User: The target is a bacterial integron gene cassette protein.

Target sequence: MKIISVIPLEGYKIRVRFEDGIEGVADLSSLVGRGVFARFADAAYFNQAFINPETDTVTWPGNLDICPDSLYEEITGKKIFGVSADKRRTA

Starting binder: QSRAEKIADIFEKELNKGKSKKERKRIYERAIFLAAKRVGFSDEEIKNLELLERMSPYAMKMILIELLKLAKSEKLSKEIFKELMNLINQ

All structures and binding effects here are computed, and would take experiments to confirm.

What does L52H do to the binder?

Advisor: It is predicted to be strongly deleterious. Loop residue L52 rests against target V36, and with histidine no reliable binding mode emerges. A polar ring probably suits that hydrophobic neighbor poorly.

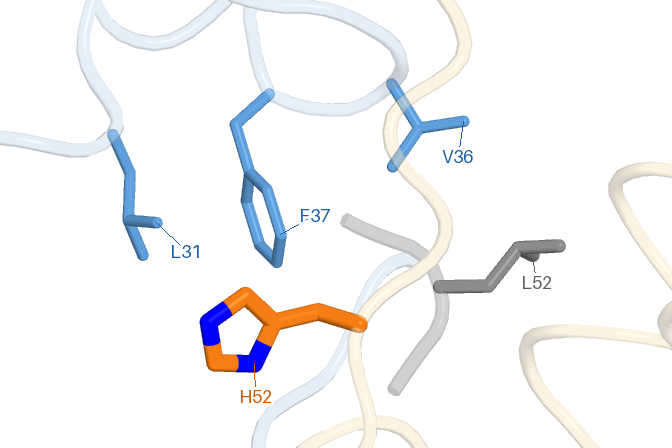
L52H near target L31, V36 and F37, with the old side chain gray, the new one orange and target residues blue. Each close-up shows one of several predicted models, with close polar atoms joined by dashes; the description keeps to bonds found in a majority of the models.

User: What about N48H, in helix 3?

Advisor: This substitution is predicted to be deleterious. Both residues make the same backbone hydrogen bond to target V36, so the contacts leave the loss unexplained.

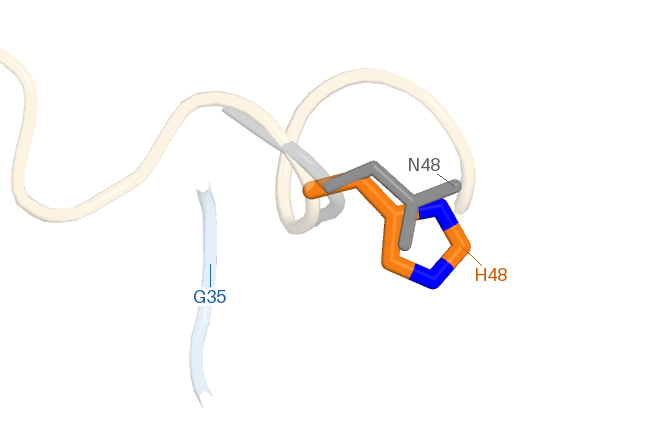
N48H beside target G35.

User: And the loop substitutions S20W, E50D and L52Y together?

Advisor: The combination is predicted to be highly deleterious. Binder S20 has no stable target contact, while E50 and L52 meet target V36 through backbone bonding and packing, respectively. The variant cannot be placed convincingly, and no single substitution can be blamed.

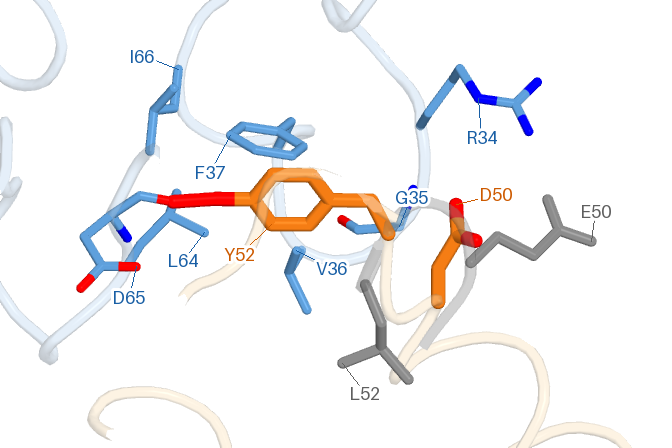
L52Y and E50D near target R34, V36 and F37.

User: How does A59K fare, in helix 4?

Advisor: A strongly deleterious effect is predicted. Alanine only grazes target N63 and D65. Lysine packs against N63 but forms no salt bridge with D65, so its length and charge may be hard to accommodate.

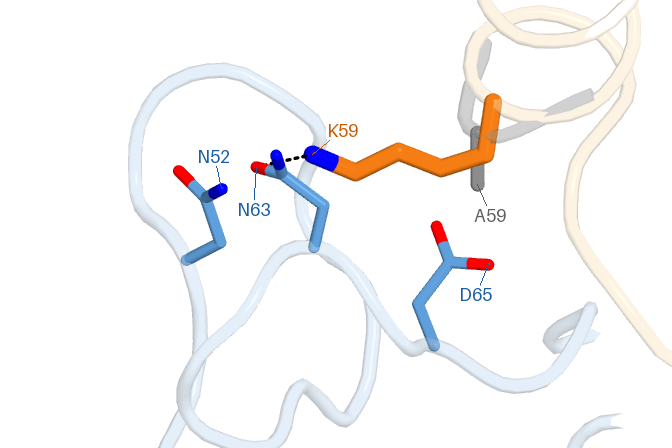
A59K with target N52, N63 and D65.

User: What happens with K21Y, L51F and R54F?

Advisor: They are predicted to be beneficial, and this variant becomes the baseline. In helix 2, Y21 trades a salt bridge with target D69 for packing on C67. In the loop, F51 keeps target R34 and F37 and adds L31. F54 retains the F37 contact and a backbone hydrogen bond to target C67, while reaching L31, I80 and F81. Aromatic rings plausibly cover this hydrophobic patch better, though the credit belongs to the set.

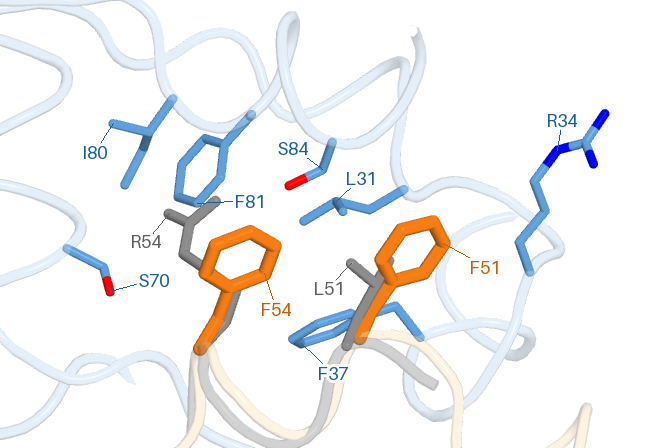
R54F and L51F near target L31, F37, I80 and F81, with the old binder laid onto the new pose.

User: From there, what about Y21L, F54T and S56Y?

Advisor: This variant is predicted to be severely deleterious, and its position on the target becomes uncertain. It replaces two packing rings and the loop serine that hydrogen-bonds to target D65; any of these changes could matter.

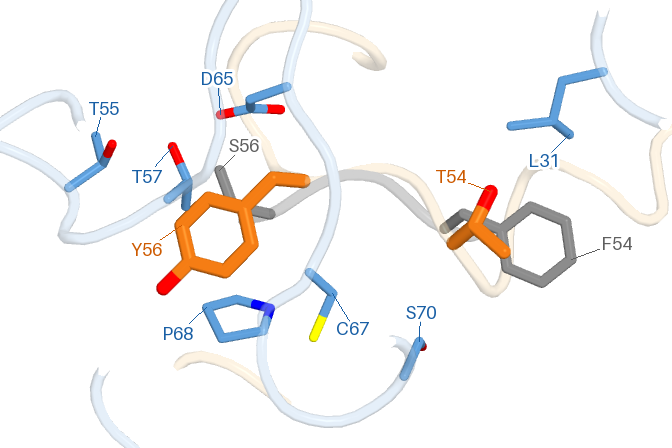
F54T and S56Y near target L31, D65 and C67.

User: And L52F, S56D and M62L?

Advisor: Together they are predicted to be strongly deleterious, leaving no dependable model of the complex. The baseline residues contact target V36, D65 and N63, respectively. Aspartate could be repelled by D65, but its effect is not isolated.

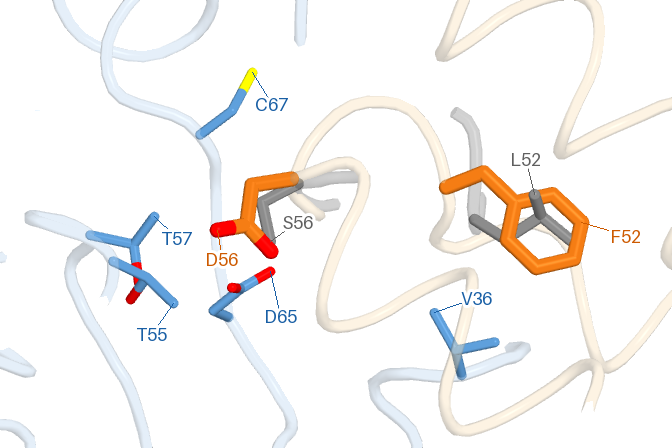
S56D and L52F near target V36 and D65, with the variant laid onto the earlier pose.

User: What do L49Y, F54N and M55L do?

Advisor: The prediction is highly deleterious. The binder shifts, and its Y21 leaves target C67. N54 merely brushes target F37, L55 loses methionine's packing on V36 and L64, and Y49 makes no lasting contact where leucine skimmed V36. Losing so much hydrophobic contact probably contributes.

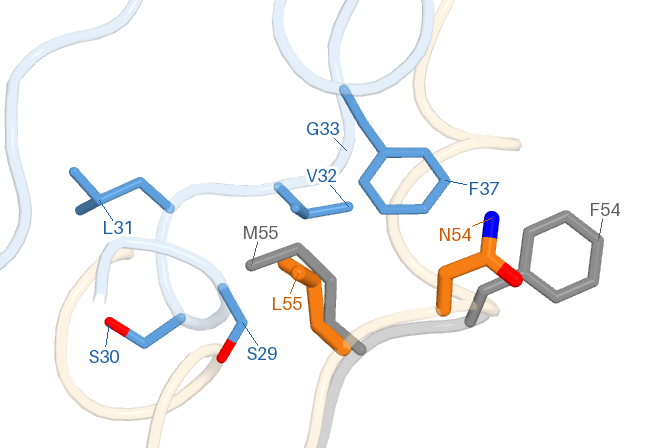
F54N and M55L near target S30, L31 and F37, with the old binder laid onto the new pose.

User: How about M62Y, in helix 4?

Advisor: It is predicted to be beneficial and joins the baseline. Tyrosine packs against target N63 as methionine did, and binder A59 now packs on target D65. The flat ring may seat this helix more snugly.

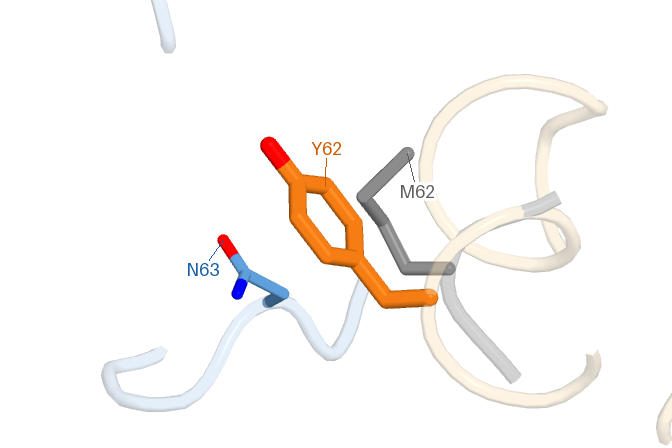
M62Y beside target N63.

User: What does F54N do alone?

Advisor: On its own, it is predicted to be strongly deleterious. Asparagine keeps the target C67 backbone bond and F81 contact and hydrogen-bonds to S70 and K79, but gives up L31, F37, I80 and R88, all touched by F54 in this baseline. Binder N48 and E50 lose their backbone bonds to target V36, and E50 its salt bridge with R34. The new polar contacts apparently cannot replace the ring.

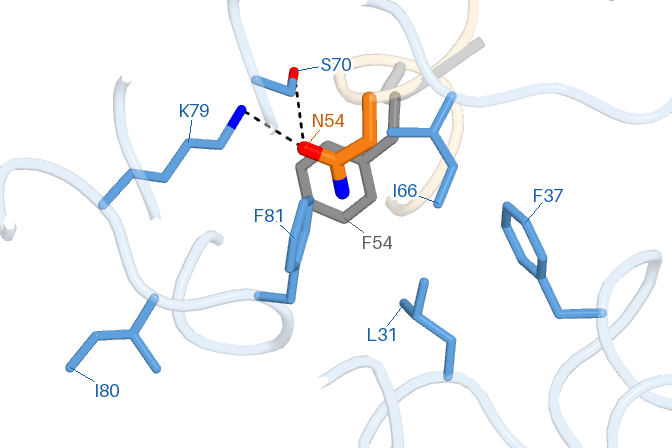
F54N among target L31, F37, S70, K79, I80 and F81.

User: And L52F alone?

Advisor: That is predicted to be neutral, so the baseline keeps leucine. Phenylalanine packs on target V36, which L52 now only grazes. Binder F51 gains target G82, while F54 exchanges L31 for S70. A nonpolar ring seems tolerated, suggesting that histidine's problem is polarity more than size.

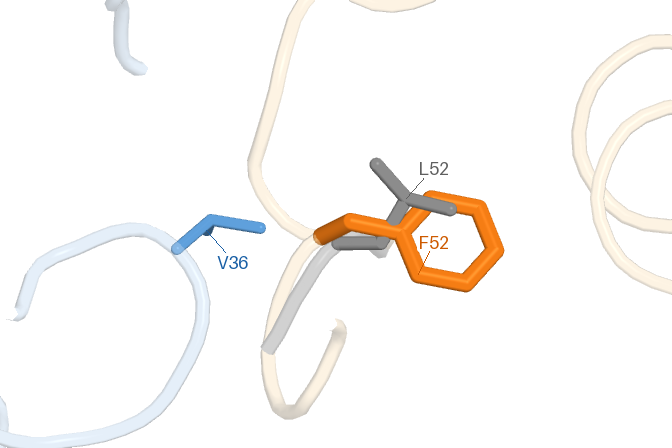
L52F beside target V36.

User: What about L49T, E50R and A59M?

Advisor: The trio is predicted to be severely deleterious, with no trustworthy placement. Binder L49 has little contact to lose, but R50 puts a positive charge where glutamate paired with target R34, and M59 adds bulk by target D65. Repulsion and crowding are both possible.

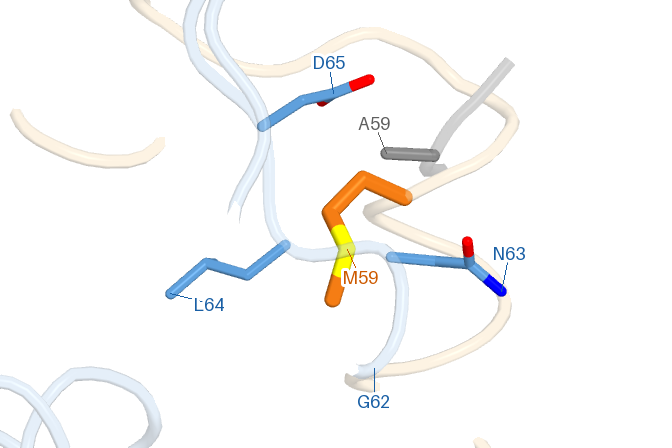
A59M near target N63, L64 and D65.

User: How does N48Y compare?

Advisor: It is predicted to be neutral and is not carried forward. The backbone bond to target V36 persists. The contacts do not show why tyrosine is tolerated when histidine is not.

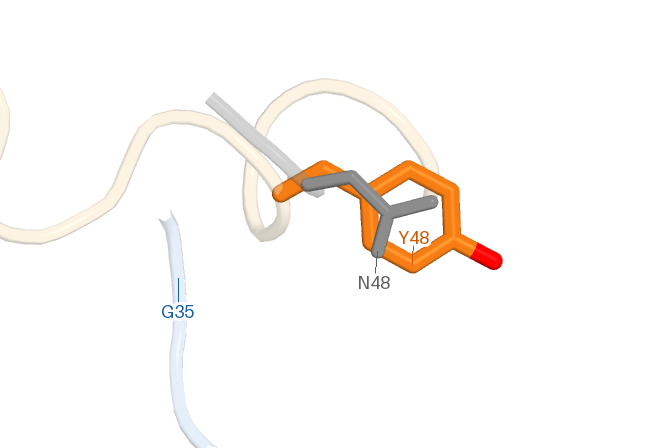
N48Y beside target G35.

User: And F54K?

Advisor: A large deleterious effect is predicted. Lysine keeps the backbone bond to target C67, but packs only on I66, abandoning the ring's partners. Binder E53 also loses its salt bridge with target R88. A flexible, charged chain seems a poor match for this patch.

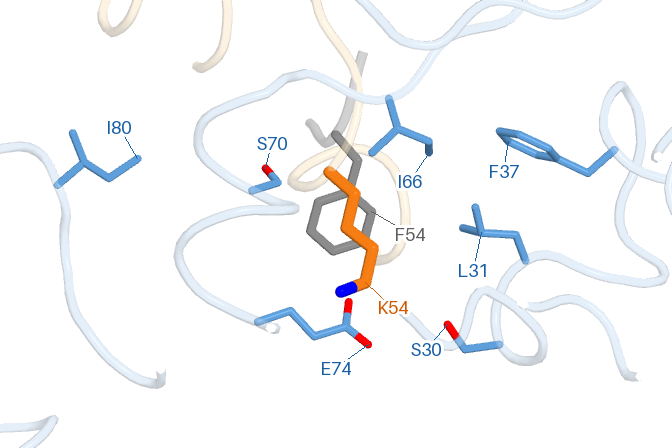
F54K among target L31, F37, I66 and I80.

User: What about E53D, S56Q and Y58L?

Advisor: They are predicted to be highly deleterious, and the binder finds no well-defined fit. They alter the salt bridge to target R88, the hydrogen bonding to D65 and the packing on T55 at once, so their effects cannot be separated.

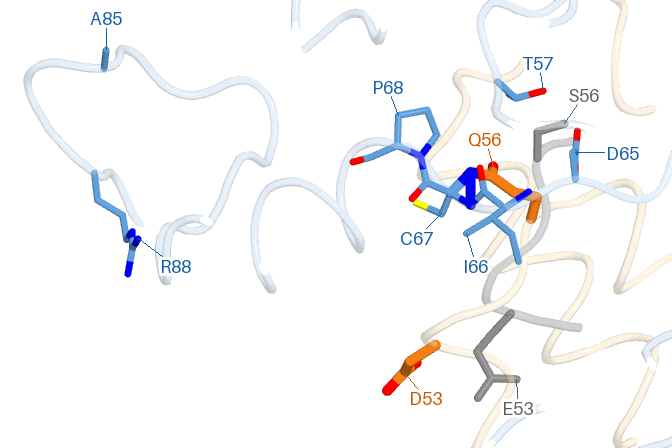
S56Q and E53D near target D65, C67 and R88.

User: And F51I, E53P and F54V?

Advisor: This set is predicted to be strongly deleterious. I51 keeps the same partners, but P53 loses the salt bridge to target R88. V54 packs on target F37, S70 and F81 without reaching L31 or I80, and both backbone bonds to target V36 disappear. Smaller side chains and a rigid proline may seat the loop poorly.

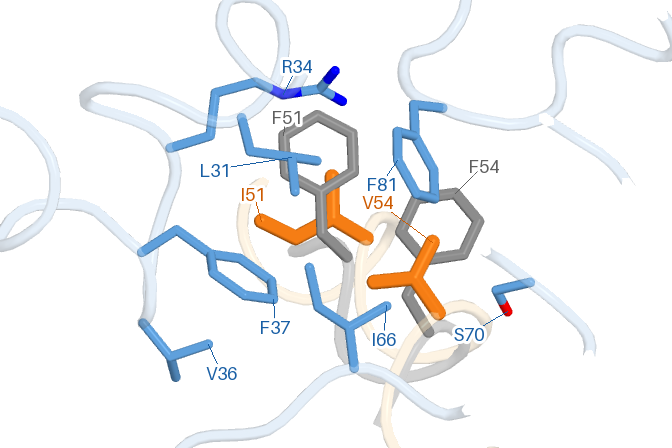
F54V and F51I near target L31, R34, F37 and F81.

User: What does S56Y do alone?

Advisor: It is predicted to be severely deleterious. Serine hydrogen-bonds to target D65 through both backbone and side chain, whereas tyrosine yields no credible binding arrangement. The site probably needs a small hydrogen-bond donor.

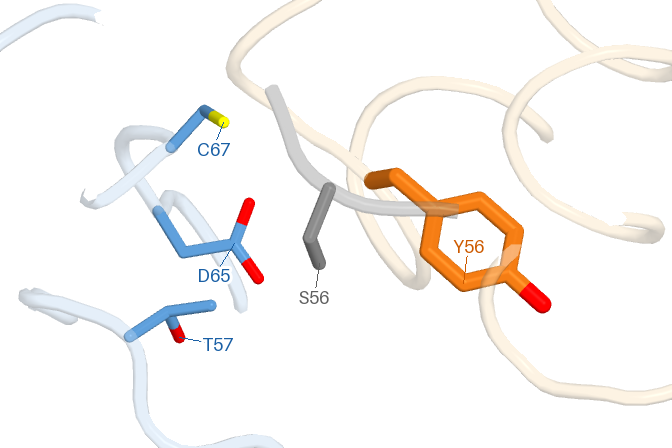
S56Y near target T57, D65 and C67.

User: Which design comes out best, and what does this target want?

Advisor: The best carries K21Y, L51F, R54F and M62Y. It is predicted to bind better than the start, with a confidently modelled interface.

Final binder: QSRAEKIADIFEKELNKGKSYKERKRIYERAIFLAAKRVGFSDEEIKNLEFLEFMSPYAMKYILIELLKLAKSEKLSKEIFKELMNLINQ

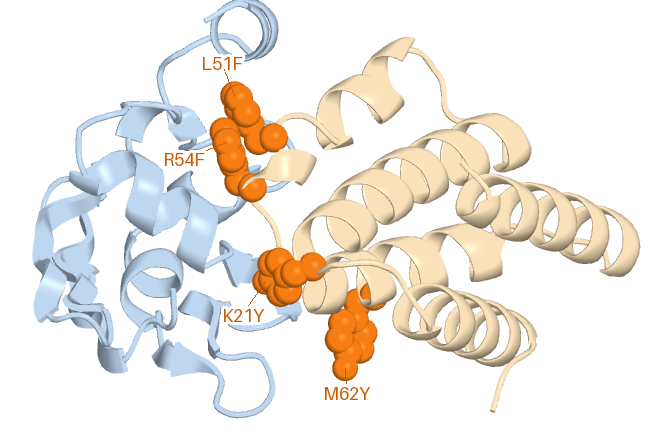
The final complex, with the target pale blue, the binder pale orange and the side chains that differ from the start as orange spheres.

The predictions favor a binder loop that combines hydrophobic packing with backbone hydrogen bonds to target V36, D65 and C67. F54 is central, covering target L31, F37, I80 and F81, with F51 alongside and M55 against target V36 and L64. Binder position 56 favors serine facing target D65, position 59 a small alanine, and position 52 a nonpolar leucine or phenylalanine.

Around that core, binder Y62 is favored against target N63. The best model also packs binder Y21 and K25 on target C67 and Y58 on T55, and pairs binder E50 and E53 with target R34 and R88, though none of these is tested alone.

The predictions argue against small or polar replacements for binder F54, bulk or negative charge at 56, long side chains at 59, and histidine at 48 or 52.